# Antibody contacts with a CO dehydrogenase flavoprotein domain

The target is a CO dehydrogenase flavoprotein C-terminal domain-containing protein from Actinomycetes.

Target sequence: MRDRQSYQFALASAAVALDIVAGTIRGARVAVGGVATVPWRLPAVERELQGRPIDAGLFRRAGELSVAGAQPLRENGFKVELLQRTVERQLATVAAMP

Starting antibody Fv, with heavy (HC) and light (LC) chains each numbered sequentially: VH: QVQLVQSGAEVKKPGESVKVSCKASGYTFTFYYIHWVRQAPGQGLEWMGWIDPDDGETQYNEKFKGRVTITADKSTSTAYMELSSLRSEDTAVYYCARGLNILDYWGQGTTVTVSS VL: DIQMTQSPSSLSASVGDRVTITCKASQNINRDLAWYQQKPGKAPKLLISSASHLQSGVPSRFSGSGSGTDFTLTISSLQPEDFATYFCQQYNSDPLTFGQGTKVEIK

The two are predicted to dock like this:
Amino acid sequence: MRDRQSYQFALASAAVALDIVAGTIRGARVAVGGVATVPWRLPAVERELQGRPIDAGLFRRAGELSVAGAQPLRENGFKVELLQRTVERQLATVAAMP
Amino acid sequence: QVQLVQSGAEVKKPGESVKVSCKASGYTFTFYYIHWVRQAPGQGLEWMGWIDPDDGETQYNEKFKGRVTITADKSTSTAYMELSSLRSEDTAVYYCARGLNILDYWGQGTTVTVSS
Amino acid sequence: DIQMTQSPSSLSASVGDRVTITCKASQNINRDLAWYQQKPGKAPKLLISSASHLQSGVPSRFSGSGSGTDFTLTISSLQPEDFATYFCQQYNSDPLTFGQGTKVEIK
């Protein structure tokens, strides 16, 4: 019982910082946690975001890019989808902050 | 305001090295790469490489690999580009620029003249 | 390496003219293209990213279009301050590469 509760909270997470000027993303730092011992930086996602307007479609594509090249294993398939949606959601959340 | 301020002009002889500095201000230095781009007189722009100041990772244009070294000092928010074994065709204006893959702020340029 | 070829290499035009500069990539770069303006003795200035996204503070007479291999910068009504050299740059892959430039001269 206690051990199962501890393992239930090893979820995918995304750390996002955006530099936004007049609705345009000037720069980004994006990393994911909960899939390895250290945060896994996503430079391809960071570079895709630069110079683009804030847009839900952009964030969806960034989520897709964050998992590009990942090989879904039997036990990891749901984590890949979870990671993709976590990146997308965190980007949208950070972009909406005052 | 975001600013990149470069060191002054240099006159060098063939075979020497030059080290150009680029001091950044007005933003978090480790948030963006610093790129180096050169422009020979009357010519276009040529990308030399970038550094990510956050972890020190670099990428170089293969044309310059072996002769160019890009470094950064987080404590002074300053990037450096050193070009060794200079030749007359290395005469150019050398720019630093901030970005990840798009260069949104540029330094004023440093003229390096290589003459015998 | 991705080669970027601009045309024309130079042009002369009158104030008020529509000016078109083209940039051709040696392979598909999607929309990963930026345009820069460089005035004599100055560093380049970013005008457009993602082929068509105008940067803040850039006059609306500038526009960009294209995808894949063929891209265009348009100045809809040339002004005296638009005398400059214009460069395209691809950022689809390293090494980053620039077009050779297009010099725009005002008659």

Every structure and outcome here is a prediction, and none rests on a binding measurement.

## The heavy-chain loops

What happens when HC Phe31, in CDR-H1, changes to Asn? The mutation is expected to hurt. The ring lies against the target's Ala17, Leu18, Asp19, Gly27, Ala28 and Arg29 (residues without HC or LC are the target's). The smaller, polar Asn only grazes Arg29 and loses the backbone hydrogen bond to it, which probably explains the cost here.

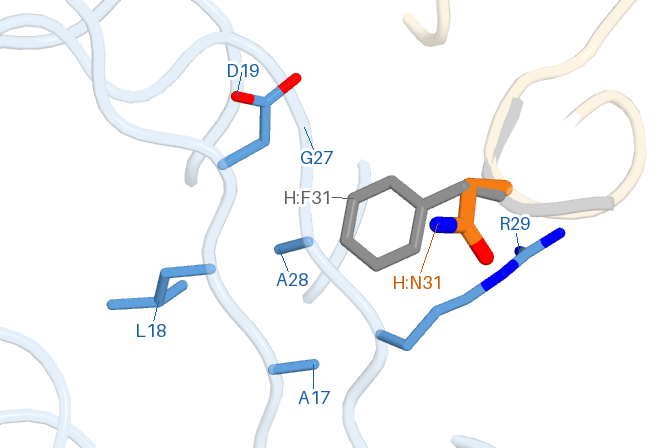
HC Phe31 to Asn near Ala17 to Asp19 and Gly27 to Arg29, with the old side chain gray, the new one orange and target residues blue. Dashes in these pictures mark polar contacts in a single prediction; the discussion ignores those that don't recur across predictions.

How do HC His35 to Gln, HC Leu100 to Met and HC Ile102 to Val fare together? They are expected to help, and this design becomes the current lead. In CDR-H3, HC Met100 keeps the packing on Arg47 and Gln50 but leaves Glu46, while HC Val102 shifts from Gln50 to Gly51. HC position 35 makes no lasting contact either way. The loop may fit better, but no single mutation can take the credit.

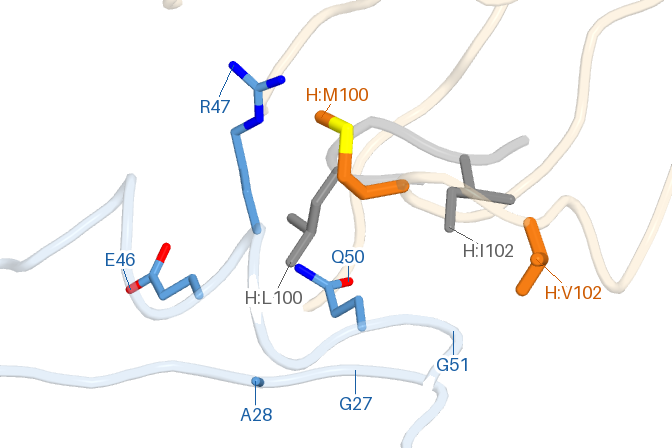
HC Leu100 to Met and HC Ile102 to Val, with Glu46, Arg47, Gln50 and Gly51.

What about HC Thr30 to Asp, HC Tyr32 to Pro and HC Asp55 to Glu? This round is expected to hurt badly, and no reliable pose emerges. The original residues bond to Arg29, Asp19 and Arg41, respectively. Proline restricts the backbone and could distort CDR-H1, though its share of the blame is unknown.

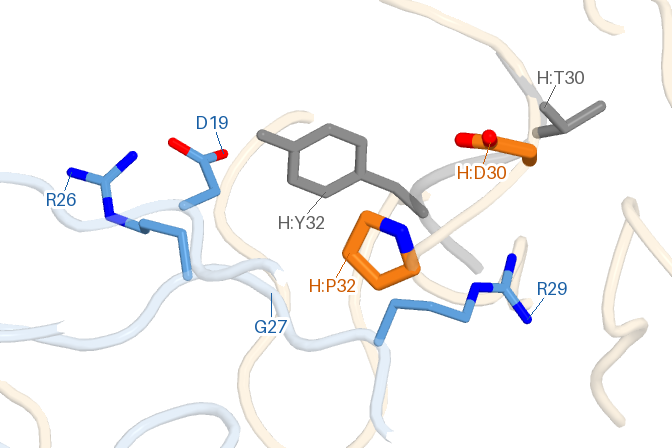
HC Tyr32 to Pro and HC Thr30 to Asp, with Asp19, Arg26, Gly27 and Arg29.

Where do HC Phe31 to Ile, HC Val102 to Ile and LC Asp94 to Lys take the design? They are expected to hurt greatly. HC Ile31 keeps the backbone bond to Arg29 but loses the ring's packing, and LC Lys94, in CDR-L3, puts a positive charge near Arg47. These changes plausibly outweigh the backbone bond that HC Ile102 regains with Gln50.

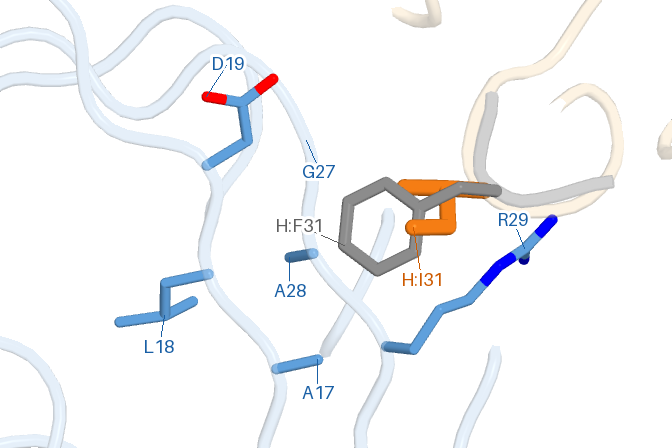
HC Phe31 to Ile, with Ala17 to Asp19 and Gly27 to Arg29.

What follows from HC Phe31 to Trp, LC Ser56 to Asn and LC Tyr91 to Leu? The set is expected to hurt. HC Trp31 covers much the same patch but drops the backbone bond to Arg29, and LC Leu91 cannot replace the tyrosine's hydrogen bond to the Gly51 backbone. LC position 56 stays peripheral. Either lost bond could contribute.

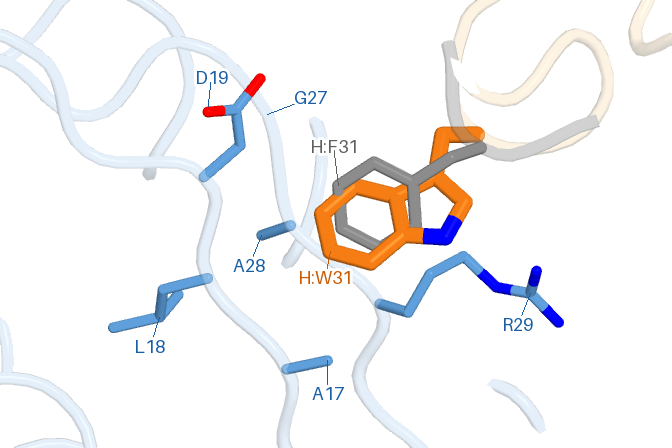
HC Phe31 to Trp, with Ala17 to Asp19 and Gly27 to Arg29.

## Around the target's Gly51 and Asp19

What does the framework mutation LC Ser49 to Lys do alone? It is expected to hurt severely, leaving no dependable pose. The serine only brushes Thr24 and Gly51, so lost contacts explain little. A long, positive side chain may be hard to accommodate against this arginine-rich surface.

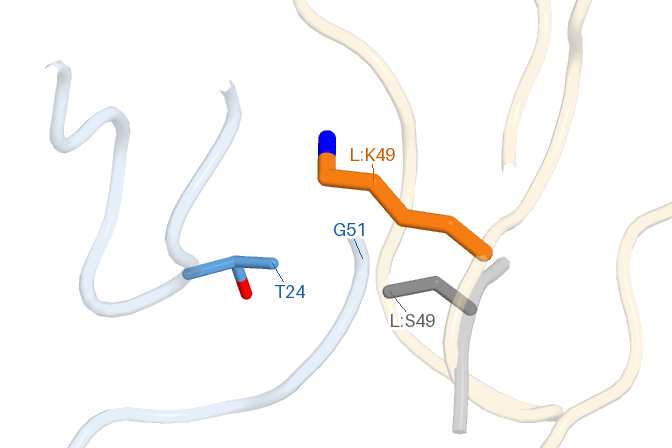
LC Ser49 to Lys, with Thr24 and Gly51.

Does HC Tyr32 to Phe make a difference? Little change is expected. The hydrogen bond to Asp19 goes, but the ring still rests on Asp19, Arg26 and Gly27. The hydroxyl appears dispensable while that packing remains.

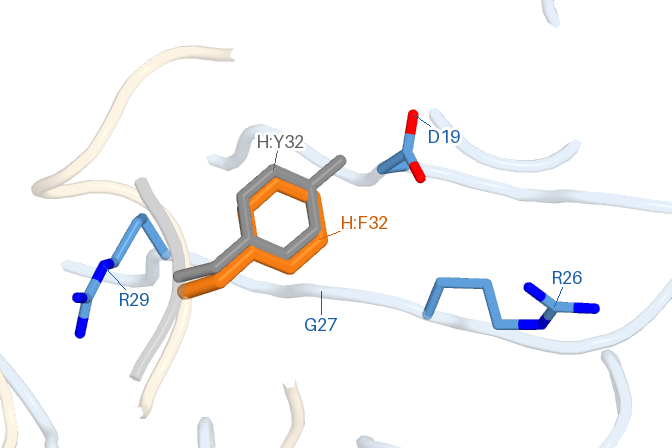
HC Tyr32 to Phe, with Asp19, Arg26, Gly27 and Arg29.

And HC Tyr32 to Gln? This too is expected to be roughly neutral. Gln keeps the bond to Asp19 and gives up the packing, while HC Phe31 loses its backbone bond to Arg29. Taken with the previous round, this suggests that either packing or a hydrogen bond can serve here.

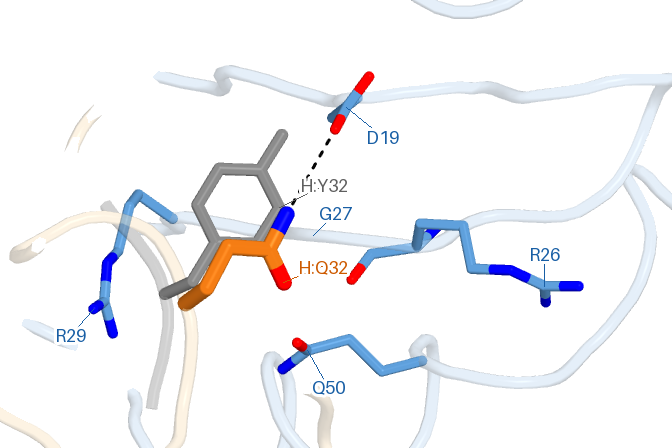
HC Tyr32 to Gln, with Asp19, Arg26, Gly27, Arg29 and Gln50.

How does the design respond to LC Asp32 to Thr, LC Ser49 to Asn and LC Tyr91 to Glu? They are expected neither to help nor to hurt, so the current lead stays. The salt bridge to Arg52 passes from LC Asp32, in CDR-L1, to LC Glu91, while LC Thr32 leans on that arginine. The bond to the Gly51 backbone passes from LC Tyr91 to LC Asn49. The exchanges seem to balance.

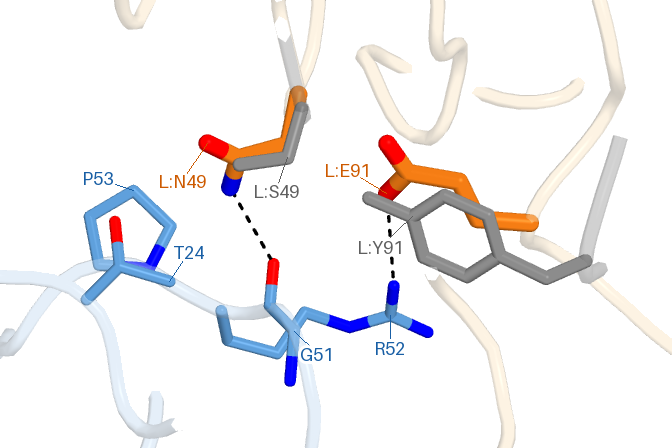
LC Tyr91 to Glu and LC Ser49 to Asn, with Thr24, Gly51, Arg52 and Pro53.

## CDR-H1 and its surroundings

What comes of HC Thr30 to Ile, HC Phe31 to Leu and HC Tyr32 to Leu? The combination is expected to hurt badly and yields no trustworthy pose. Aliphatic side chains replace both rings and both hydroxyls in the stretch facing Asp19 and Arg26 to Arg29. Hydrophobicity alone seems a poor match for these partly charged strands.

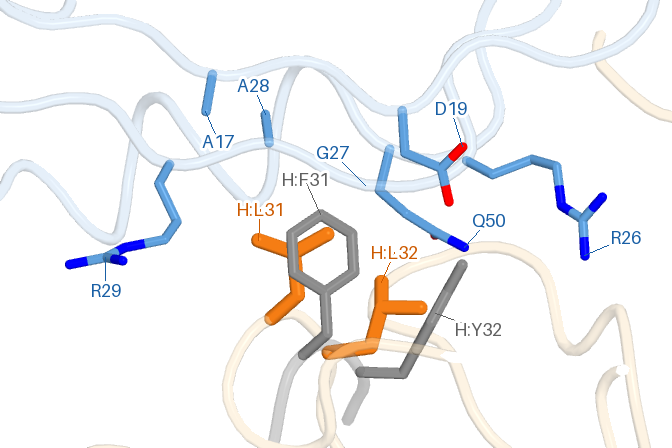
HC Phe31 to Leu and HC Tyr32 to Leu, with Ala17, Asp19, Arg26 to Arg29 and Gln50.

How about HC Phe31 to His, LC Ser56 to Gln and LC Asp94 to Trp? Together they are expected to hurt. HC His31 retains only packing on Arg29. LC Gln56 settles against Val21, LC Trp94 against Arg47, and HC Arg98 gains a salt bridge with Asp19. These additions apparently fail to offset the lost phenyl ring or the lost negative charge near Arg47.

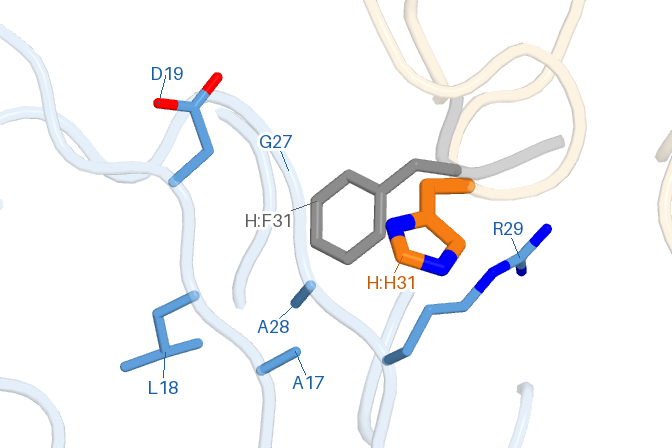
HC Phe31 to His, with Ala17 to Asp19 and Gly27 to Arg29.

What is the effect of HC Thr30 to Val, HC Tyr33 to Gly and HC Asp104 to Lys? They are expected to hurt heavily, with no convincing pose. HC Asp104 forms a salt bridge with Arg26, so reversing its charge is a natural suspect. Removing the HC Tyr33 ring or the HC Thr30 hydroxyl could also matter.

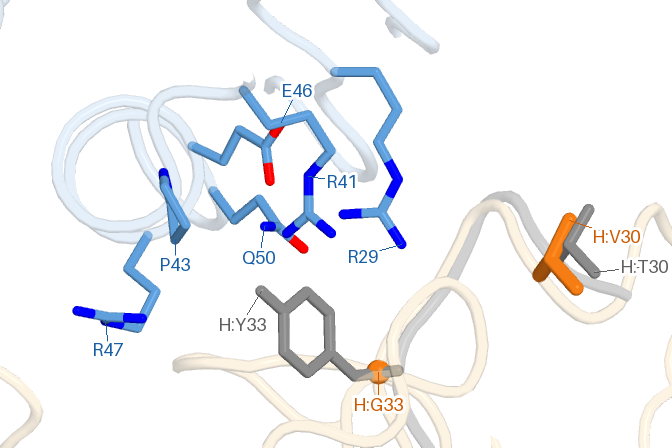
HC Tyr33 to Gly and HC Thr30 to Val, with Arg29, Arg41, Pro43, Glu46, Arg47 and Gln50.

What if the only mutation is HC Tyr33 to Trp? It is expected to help, and it joins the current lead. The tyrosine merely skims its neighbors, whereas the larger indole packs on Arg47, and aromatic faces generally suit arginine. HC Met100 and HC Asn101 also gain hydrogen bonds to Arg47, suggesting a closer fit around the target's helix.

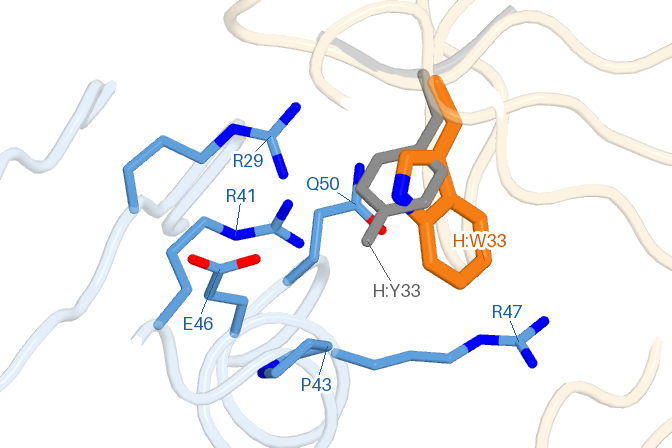
HC Tyr33 to Trp, with Arg29, Arg41, Pro43, Glu46, Arg47 and Gln50.

On this background, what does HC Phe31 to Thr do? It is expected to hurt. Thr still touches Arg29 but loses the backbone bond and no longer reaches Ala17, Gly27 or Ala28. As in the first round, shrinking this side chain with no other change seems to leave the lost contacts uncompensated.

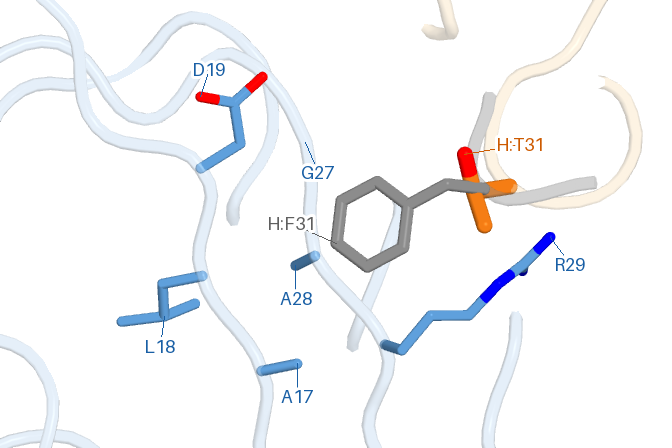
HC Phe31 to Thr, with Ala17 to Asp19 and Gly27 to Arg29.

How do HC Tyr32 to Trp, LC Ser50 to Pro and LC Tyr91 to Phe work out? They are expected to hurt a great deal. HC Trp32 keeps the packing but trades the Asp19 bond for one to the Arg26 backbone. LC Pro50 meets Pro53 instead of bonding to Gly51, and LC Phe91 rests on Arg52. Proline may strain CDR-L2, but the contacts do not explain so large a drop.

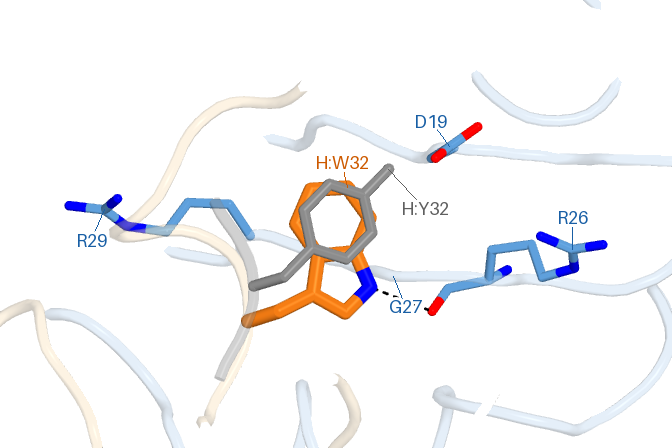
HC Tyr32 to Trp, with Asp19, Arg26, Gly27 and Arg29.

## The loops facing the target's arginines

What happens when HC Phe31 to Asn comes with HC Asp55 to Asn and LC Tyr91 to Met? The trio is expected to help, and all three enter the current lead. HC Asn31 packs only on Arg29, HC Asn55 gives up the salt bridge to Arg41, and LC Met91 settles on Gly51. In CDR-H2, HC Asp54 takes over the Arg29 salt bridge from HC Asp52, while LC Gln55 reaches Thr24. The contacts offer no clear reason for the gain. Since HC Phe31 to Asn is expected to hurt alone in the starting design, its effect may depend on context.

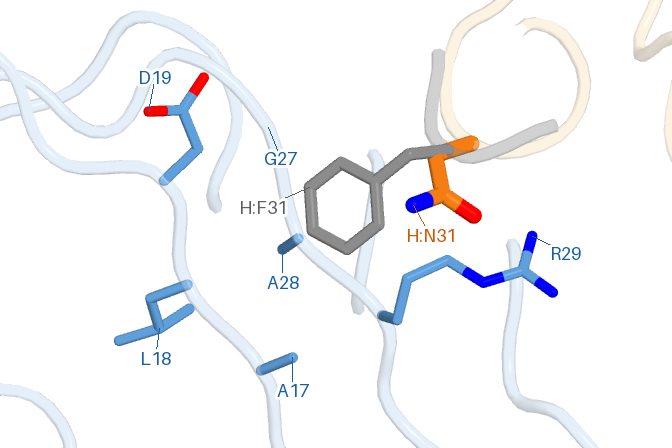
HC Phe31 to Asn, with Ala17 to Asp19 and Gly27 to Arg29.

How does CDR-H3 take HC Asn101 to Phe, HC Val102 to Ile and HC Asp104 to Ala? The round is expected to hurt sharply, and no credible pose is found. Phe lacks the amide with which HC Asn101 bonds to Arg47 and Gln50, and Ala cannot form a salt bridge with Arg26. These are likelier causes than HC Ile102, which the starting design accommodates.

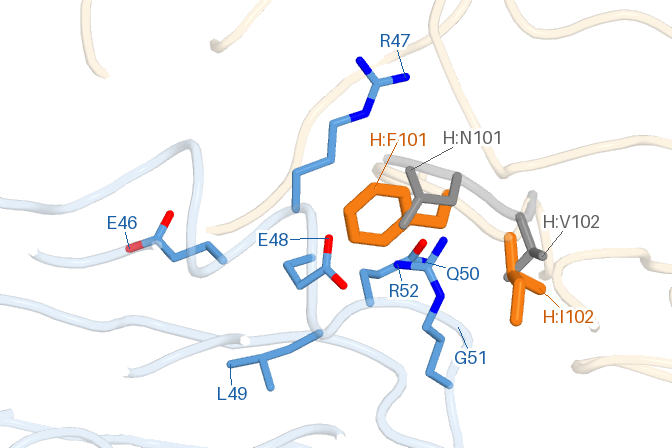
HC Asn101 to Phe and HC Val102 to Ile, laid onto the current lead's pose, with Glu46 through Arg52.

What does LC Asp94 to Gln change? It is expected to hurt. In the current lead, this aspartate forms a salt bridge with Arg47, whereas neutral Gln makes no lasting contact. HC Met100 and HC Asn101 also lose hydrogen bonds to Arg47, so the charge may hold that arginine in place for its other partners.

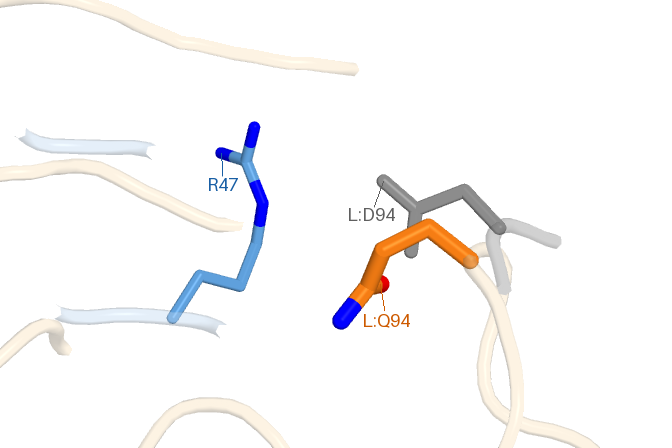
LC Asp94 to Gln, with Arg47.

## The whole interface

The best design carries HC Phe31 to Asn, HC Tyr33 to Trp, HC His35 to Gln, HC Asp55 to Asn, HC Leu100 to Met, HC Ile102 to Val and LC Tyr91 to Met. It is predicted to be far better than the start, with moderate confidence in its interface.

Its sequence: VH: QVQLVQSGAEVKKPGESVKVSCKASGYTFTNYWIQWVRQAPGQGLEWMGWIDPDNGETQYNEKFKGRVTITADKSTSTAYMELSSLRSEDTAVYYCARGMNVLDYWGQGTTVTVSS VL: DIQMTQSPSSLSASVGDRVTITCKASQNINRDLAWYQQKPGKAPKLLISSASHLQSGVPSRFSGSGSGTDFTLTISSLQPEDFATYFCQQMNSDPLTFGQGTKVEIK

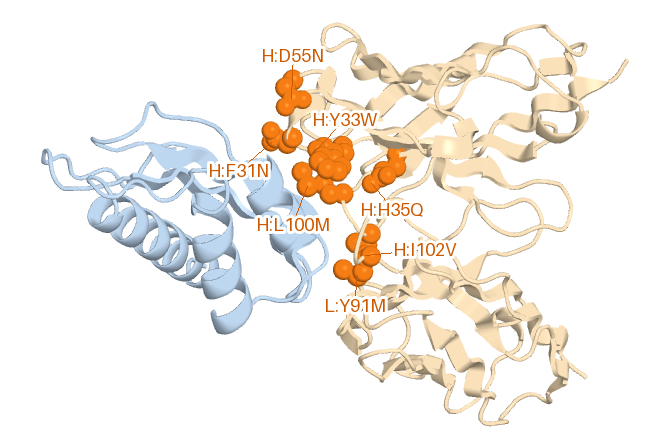
The final complex, with the target pale blue, the binder pale orange and side chains that differ from the start as orange spheres.

The predictions favor a binder that meets this target's arginines with acidic side chains: HC Asp104 for Arg26, HC Asp52 and HC Asp54 for Arg41 and Arg29, LC Asp94 for Arg47, and LC Asp32, or possibly LC Glu91, for Arg52. The clearest single-mutation evidence centers on Arg47, which favors both a negative charge at LC position 94 and a large aromatic at HC position 33. Alongside them, HC Met100 supplies packing, and HC Asn101 and the CDR-H3 backbone supply hydrogen bonds to Arg47 and Gln50.

Against the target's strands, HC position 32 accepts Tyr, Phe or Gln. HC position 31 generally favors Phe, with Asn succeeding only alongside other mutations. Near Gly51, the predictions favor small polar residues at LC positions 49 and 50. They argue against lysine at LC position 49 and, less directly because those mutations come in groups, against lysine in place of arginine-facing aspartates, proline in the contact loops, and replacing HC Thr30 or HC Asn101.